# Sequential replacements in a nanobody against prefoldin subunit 6

Target, prefoldin subunit 6 from Dikarya (possibly one domain): MTALQAKLQAASSEYSKLQLEMSTIVEARQRLDAQHSENELVNAEFTKLTSENTVYKQIGPVLVKQEQDDAKKDVKSRLEFIASEIKRVEAQLQDVQARSDKKKQEVRRVLPVP

Starting nanobody (both chains numbered sequentially): QVQLVESGGGLVQAGASLRLSCAASGSTSGMIVIGMGWYRQAPGKQRELVAAIETSTGKTNYADSVKGRFTISRDRAKNMVYLQMNSLKPEDTAVYYCNFPNGIGSYVIESWGQGTQVTVSS

Predicted complex (target, then binder):
């Protein structure tokens, strides 16, 4: 009885830790989505730029004048980086989900119910 | 994006008054409107701030050379910004530009009009 109780407690504890890890990964995914959406808006506005516009980048407390073509390139490069980070985080989520499902099955195997 | 058209410039005598208008059109969707301003540039000189009005507070700022003589105002319903210029002096002679800075993400995009000439003869 004590050995079976110890196995159930250990499996439940590991399952709980995986749920916390999954929650952390979901939060990271949400932050990347927000960053992607913001940069998509910037990219869309940059397609409308004319010679009557001047672009500055805010770096801390200062504004630094930017050439329009350089600013456009920077935003597109940032979008590509964010997209690759989203794919990496999605793979992490799939992995944690698979480990969580496996641990959930271990808990079910210990229980006496059919 | 915002498009700006200035009007109201002209040739006047010293001591006269003029009222400049700036019509703002277009969309600021997804951007934070920082404010509106008037700048001027005399031949051979750098463009300088004349007056500005901050969107969120309505606070105004004026160049020392125009304080007490010039008044910036706006009409939000008509998307207009104005510069009332009283007691004009020959040194006020310049091309006057409307300015409309907007923030988006970590960038600020300034929009400028084409300018309106003000000439003050002695």
């Amino acid at each position: 009885m004590t050995a079976l109780q110890a196995k159930l407690q250990a499996a439940s504890s590991e399952y709980s830790k995986l749920q916390l890890e999954m929650s952390t990964i979901v939060e990271a995914r949400q932050r990347l989505d927000a960053q992607h959406s913001e940069n998509e808006l910037v990219n869309a506005e940059f397609t409308k730029l004319t010679s009557e516009n001047t672009v500055y980048k805010q770096i801390g407390p200062v504004l630094v004048k930017q050439e329009q073509d350089d600013a456009k390139k920077d935003v597109k490069s940032r979008l590509e980086f964010i997209a690759s980070e989203i794919k990496r985080v999605e793979a992490q989520l799939q992995d944690v989900q698979a480990r969580s499902d496996k641990k959930k099955q271990e808990v079910r195997r210990v229980l006496p119910v059919p | 994006q915002v498009q700006l058209v200035e009007s109201g410039g002209g040739l006047v005598q010293a001591g006269a008054s003029l009222r400049l208008s700036c019509a703002a059109s277009g969309s600021t969707s997804g951007m934070i409107v920082i404010g509106m301003g008037w700048y001027r540039q005399a031949p051979g000189k750098q463009r300088e701030l004349v007056a500005a009005i901050e969107t969120s507070t309505g606070k105004t700022n004026y160049a020392d050379s125009v304080k007490g003589r010039f008044t910036i105002s706006r009409d939000r319903a008509k998307n207009m910004v104005y510069l009332q210029m009283n007691s004009l002096k020959p040194e006020d002679t310049a091309v006057y530009y409307c300015n409309f800075p907007n923030g988006i993400g970590s960038y600020v995009i300034e929009s400028w009009g084409q300018g309106t000439q003000v000439t003050v003869s002695s």

All structures and binding effects were computed rather than measured, and may be inaccurate.

## 1. Ser106→Thr

In the Ser106→Thr variant, predicted recognition of the target was poorer than in the starting design, which remained the baseline. Ser106, in CDR3, had formed a backbone-to-backbone hydrogen bond with target strand residue Gln58, whereas the candidate could not be placed reliably. Threonine offers the same backbone groups, so its added methyl branch may have been difficult to accommodate.

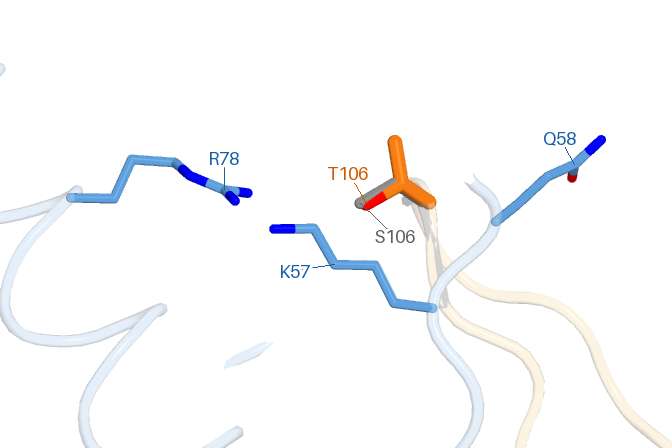
Ser106→Thr, with the old side chain in gray, the new one in orange, and target Lys57, Gln58 and Arg78 in blue. Each close-up shows one of several predicted models, with close polar atoms joined by dashes; the text goes by what most predictions agree on, which may be fewer bonds.

## 2. Ile104→Phe and Ile109→Leu

With Ile104→Phe and Ile109→Leu, the modelled association was weaker than in the baseline, and neither was kept. In CDR3, Ile104 had rested against target helix residues Leu41, Val42 and Glu45, and Ile109 against target Phe46, Leu49 and Asn53. The candidate had no dependable binding geometry. Both replacements were hydrophobic, suggesting that shape also mattered at one or both sites.

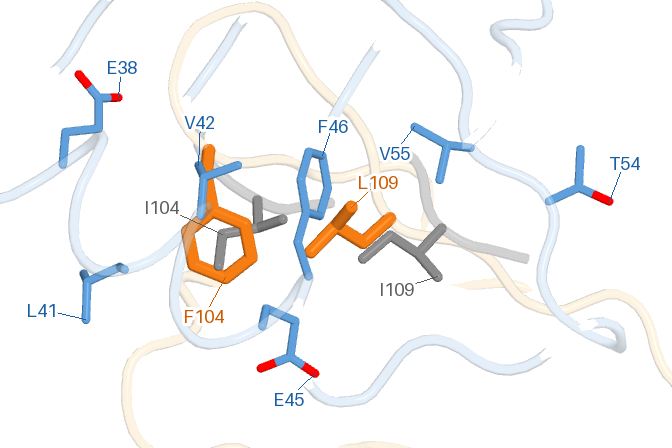
Ile104→Phe and Ile109→Leu, with target Leu41, Val42, Glu45 and Phe46.

## 3. Tyr107→Trp, Ile109→Gln and Ser111→Asn

Computed binding strength with Tyr107→Trp, Ile109→Gln and Ser111→Asn seemed lower than for the baseline, which was retained. Within CDR3, Tyr107 had contacted target Val42, Phe46, Lys57 and Val75, while Ser111 had only grazed target Glu52 and Asn53. The candidate's position was uncertain. A polar amide at 109 may have suited target Phe46 and Leu49 poorly, but the three effects could not be separated.

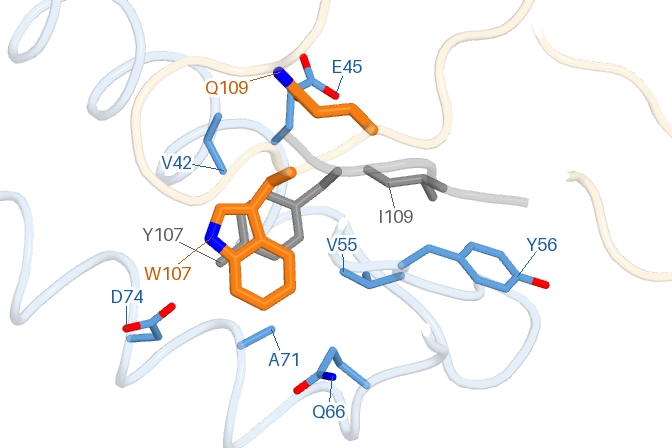
Tyr107→Trp and Ile109→Gln, with target Val42, Glu45, Val55 and Asp74.

## 4. Val108→Ile and Ile109→Gln

Given Val108→Ile and Ile109→Gln, the nanobody was expected to bind worse, and the baseline stood. Val108 in CDR3 had paired its backbone with target Tyr56 and lain against target Leu63, both strand residues. No reliable complex emerged, so extra bulk at 108 and lost hydrophobic packing at 109 were both possible causes.

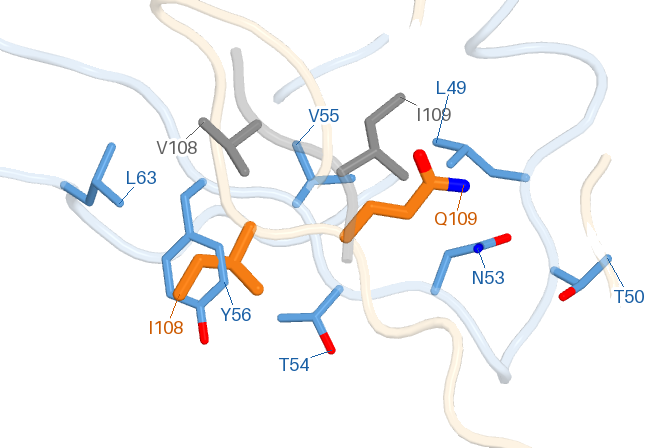
Val108→Ile and Ile109→Gln laid onto the baseline pose, with target Leu49, Asn53, Tyr56 and Leu63.

## 5. Tyr107→Leu and Ile109→Gln

Tyr107→Leu and Ile109→Gln were evaluated together, giving a looser predicted binder than the baseline, and were discarded. Leucine removed the aromatic ring that had met target Val42 and Phe46, and the new contacts could not be established. Gln109 was common to this candidate and the previous two, making it a plausible, though unisolated, liability.

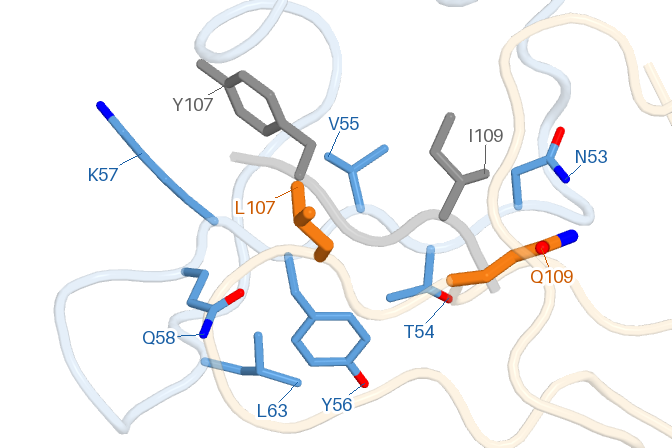
Tyr107→Leu and Ile109→Gln laid onto the baseline pose, with target Asn53, Val55, Tyr56 and Lys57.

## 6. Gly30→Ser and Val33→Pro

In the variant with Gly30→Ser and Val33→Pro, predicted recognition was greatly improved, and this candidate became the baseline. Neither CDR1 position had made a persistent target contact. Afterwards, Ser30 only brushed target Leu41 and Glu45, and Pro33 still had no steady partner, so contacts did not explain the size of the gain. Removing glycine and introducing proline both restrict a backbone, and either may have favored a loop shape suited to binding.

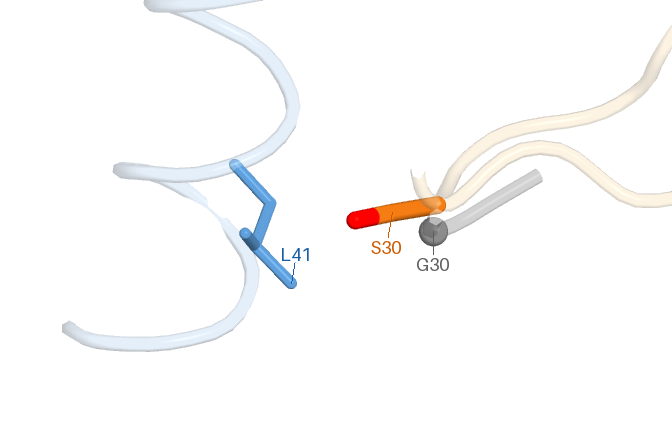
Gly30→Ser, with target Leu41.

## 7. Thr28→Ser, Met31→Leu and Tyr107→Trp

With Thr28→Ser, Met31→Leu and Tyr107→Trp, the modelled association was stronger than in the baseline, and all three were carried forward. In CDR1, Ser28 formed a hydrogen bond to target Glu45 where threonine had made no steady contact, and Leu31 lay against that glutamate as methionine had.

Trp107 kept the tyrosine's contacts with target Val42, Phe46, Lys57 and Val75 and added Val55, Gln66, Ala71 and Asp74. The larger indole probably filled this partly hydrophobic site between helices and strands more completely, although this candidate alone could not assign credit. Its presence here suggested that candidate 3 had suffered from its other replacements or its earlier CDR1.

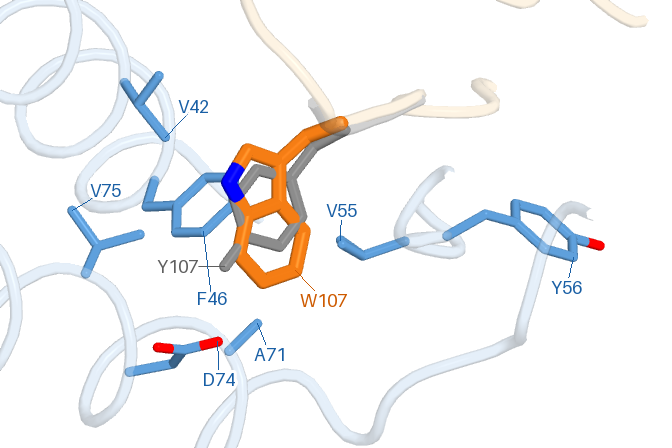
Tyr107→Trp, with target Val42, Phe46, Val55, Ala71, Asp74 and Val75.

## 8. Ser30→Pro, Gly105→Arg and Ile109→Tyr

Computed binding strength with Ser30→Pro, Gly105→Arg and Ile109→Tyr seemed far lower than for the baseline, and none was adopted. In the baseline, Ser30 rested against target Glu45, Gly105 in CDR3 lightly touched target Glu38, and Ile109 still met target Phe46, Leu49 and Asn53. The candidate could not be positioned with confidence. Proline may have distorted CDR1, or either larger side chain may have crowded CDR3.

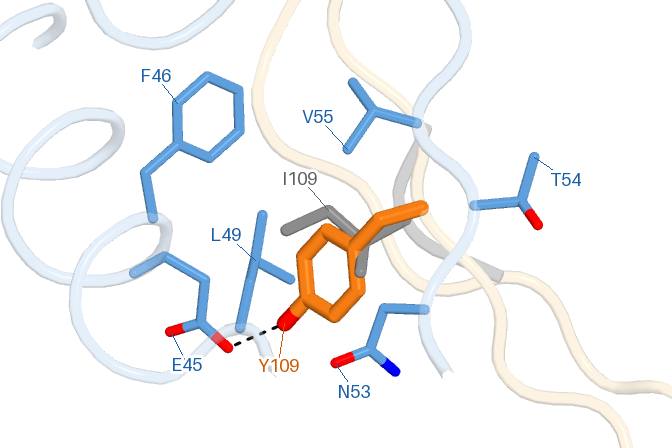
Ile109→Tyr, with target Glu45, Phe46, Leu49 and Asn53.

## 9. Ile32→Thr

Given Ile32→Thr, the nanobody was expected to bind better, and the replacement entered the baseline. This CDR1 position had no stable target contact before or after, so contacts offered no explanation. The smaller, more polar side chain may have acted indirectly through the loop's conformation.

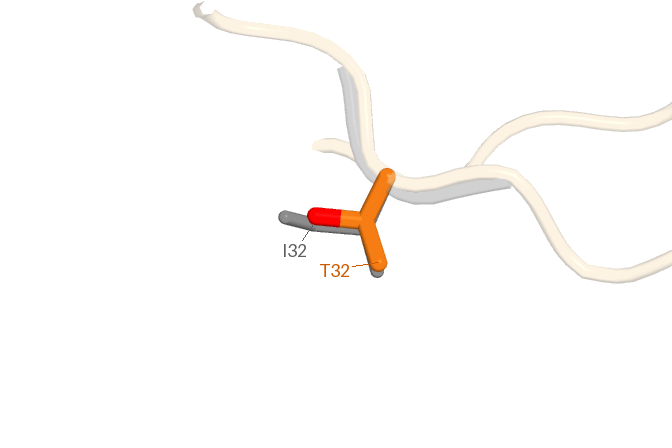
Ile32→Thr, with no target residue near enough to be drawn.

## 10. Trp107→Tyr

The reversion Trp107→Tyr was evaluated alone and gave a looser predicted binder than the baseline, so tryptophan stayed. Tyrosine still reached target Val42, Phe46, Lys57 and Val75 but lost Val55, Gln66, Ala71 and Asp74. This comparison isolated a contribution from Trp107, most plausibly through its broader packing surface.

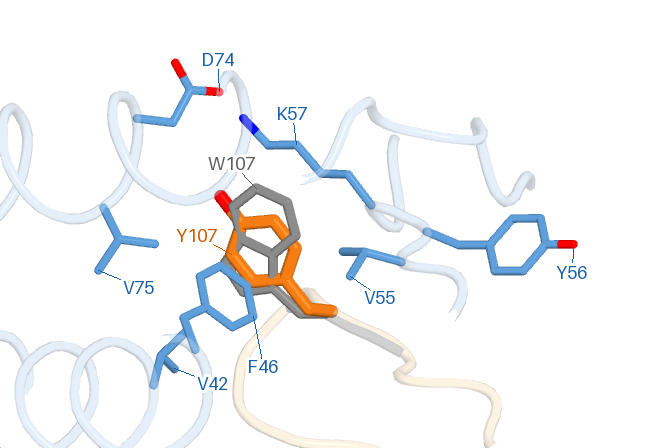
Trp107→Tyr, with target Val42, Phe46, Val55, Lys57, Asp74 and Val75.

## 11. Ser56→Ala and Ser106→Gly

In the variant with Ser56→Ala and Ser106→Gly, predicted recognition was about equal to that of the baseline, which was left unchanged. Nanobody position 56, in CDR2, had no steady target contact with either side chain. Gly106 preserved the backbone hydrogen bond to target Gln58, suggesting that neither serine hydroxyl was needed.

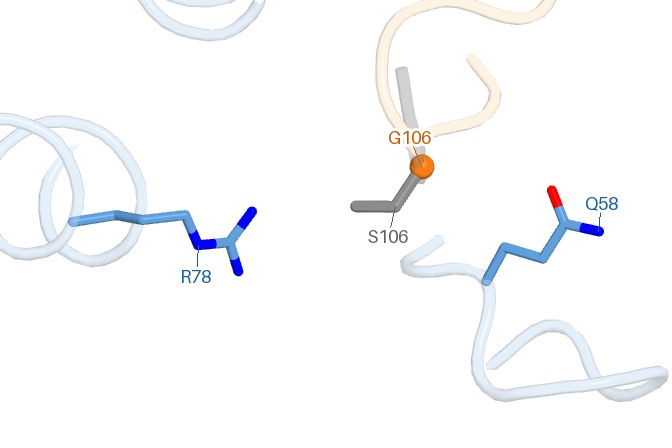
Ser106→Gly, with target Gln58 and Arg78.

## 12. Ser29→Pro, Asn102→His and Ser106→Gly

With Ser29→Pro, Asn102→His and Ser106→Gly, the modelled association was about as strong as in the baseline, and the candidate was not adopted. Positions 29 in CDR1 and 102 in CDR3 lacked persistent target contacts before and after, and Gly106 again paired with target Gln58. Nanobody Glu110 gained a backbone hydrogen bond to target Asn53, without evident net benefit.

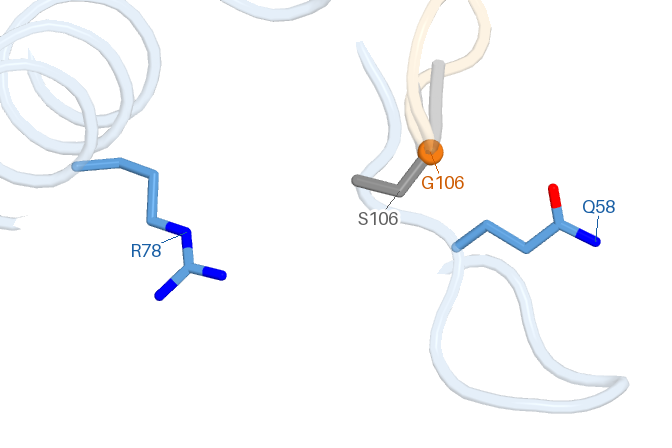
Ser106→Gly in this candidate, with target Gln58 and Arg78.

## 13. Leu31→Pro, Ile104→Val and Ile109→Val

Computed binding strength with Leu31→Pro, Ile104→Val and Ile109→Val seemed much lower than for the baseline, which was retained. All three original residues had lain along the target stretch from Leu41 to Asn53, and no trustworthy arrangement was found for the candidate. Each valine removed a carbon from a packing side chain, while proline constrained CDR1 beside target Glu45. Any of these could have contributed.

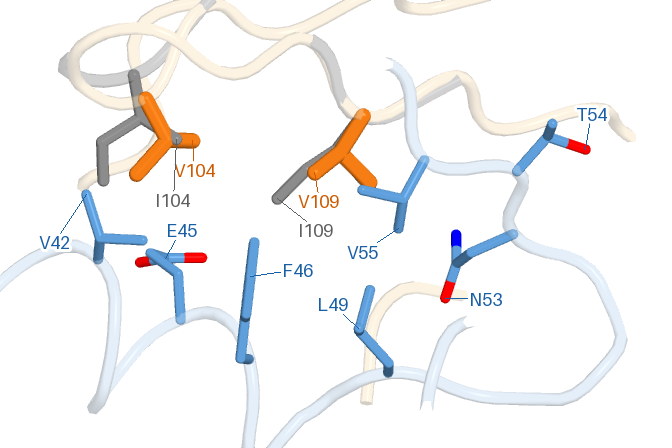
Ile104→Val and Ile109→Val, with target Val42, Glu45, Phe46 and Leu49.

## 14. Ser106→Gly

Given Ser106→Gly alone, the nanobody was expected to bind much as the baseline did, and serine was kept. The hydrogen bond to target Gln58 persisted, as it required only backbone atoms. Together with candidate 1, this suggested that position 106 tolerated losing its side chain better than branching it, although threonine had been tested on an earlier baseline.

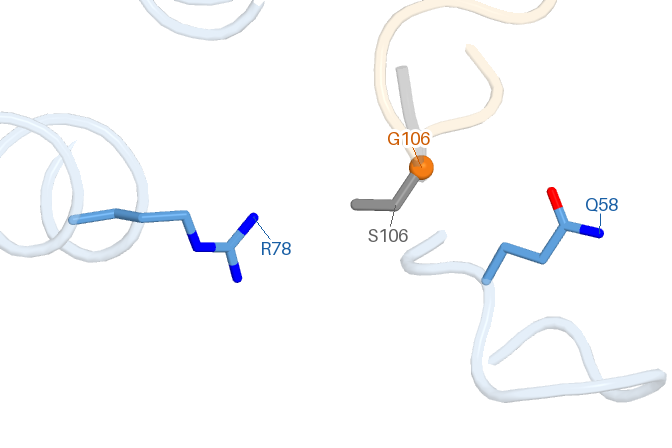
The single replacement Ser106→Gly, with target Gln58 and Arg78.

## 15. Leu31→Lys and Ile109→Phe

Leu31→Lys and Ile109→Phe were evaluated together, giving a far looser predicted binder than the baseline, and were discarded. Despite its complementary charge, Lys31 lost leucine's contact with target Glu45 and merely grazed target Gln58. Phe109 kept target Phe46 and Leu49, gained Glu45 and Val55, and lost Asn53.

Elsewhere, the hydrogen bonds from Ser28 to target Glu45 and from Ser111 to target Asn53 disappeared, as did the contact of Trp107 with target Asp74. One or both replacements had apparently disturbed the wider interface.

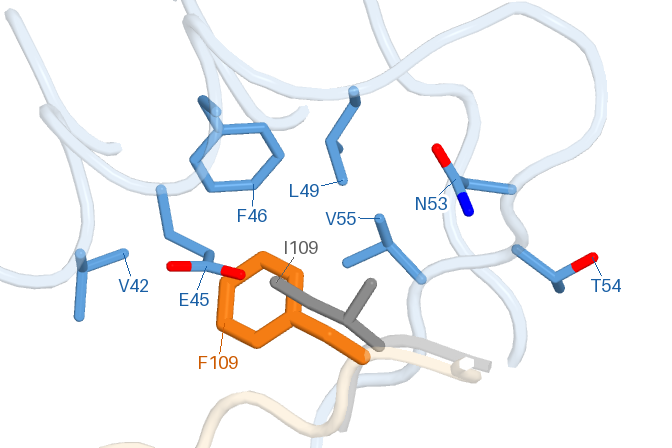
Ile109→Phe, with target Glu45, Phe46, Leu49, Asn53 and Val55.

## 16. Ser30→Met and Ile109→Ser

In the variant with Ser30→Met and Ile109→Ser, predicted recognition was far poorer than in the baseline, and neither was kept. The binding mode was unresolved. Serine was probably too small and polar to replace isoleucine against target Phe46 and Leu49, although methionine might also have crowded target Glu45.

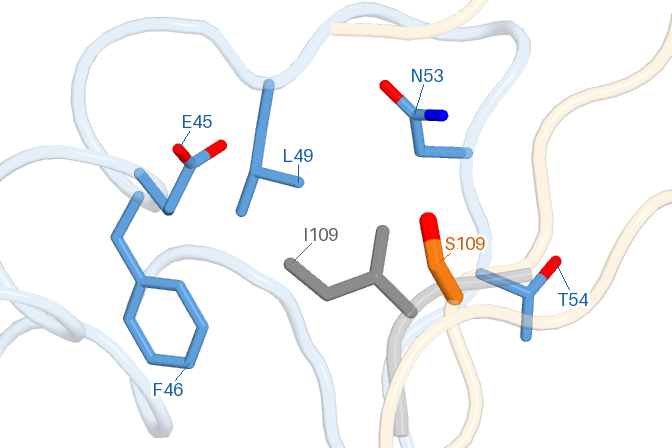
Ile109→Ser laid onto the baseline pose, with target Phe46, Leu49 and Asn53.

## Final design and target preferences

The best design was candidate 9: QVQLVESGGGLVQAGASLRLSCAASGSSSSLTPIGMGWYRQAPGKQRELVAAIETSTGKTNYADSVKGRFTISRDRAKNMVYLQMNSLKPEDTAVYYCNFPNGIGSWVIESWGQGTQVTVSS

It carried Thr28→Ser, Gly30→Ser, Met31→Leu, Ile32→Thr, Val33→Pro and Tyr107→Trp. Its interface was modelled with confidence, and its predicted binding was far better than that of the starting nanobody.

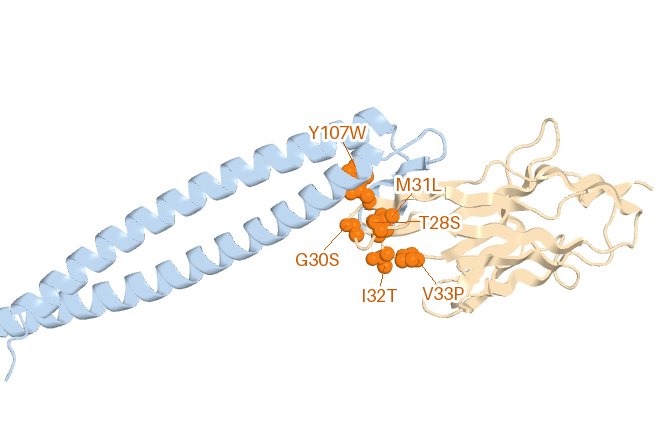
The final complex, with the target in pale blue, the nanobody in pale orange and side chains that differ from the start as orange spheres.

The predictions favored a CDR3 that paired with the target's backbone. Nanobody Ser106, Val108 and Glu110 bonded to target Gln58, Tyr56 and Thr54, respectively, and framework Trp112 extended the pairing to target Glu52. Further hydrogen bonds joined Glu110 to target Tyr56 and Ser111 to target Asn53. Hydrophobic side chains supplied the packing, with tryptophan preferred over tyrosine at 107 and isoleucine retained at 104 and 109. In CDR1, the favored arrangement set small polar residues at 28 and 30 and leucine at 31 around target Glu45, with Thr32 and Pro33 possibly shaping the loop.

Position 106 accepted serine or glycine, but the predictions disfavored threonine. They also disfavored every candidate that replaced Ile109, Ile104 or Leu31, whether with larger, smaller or more polar residues, although none of those replacements was tested alone.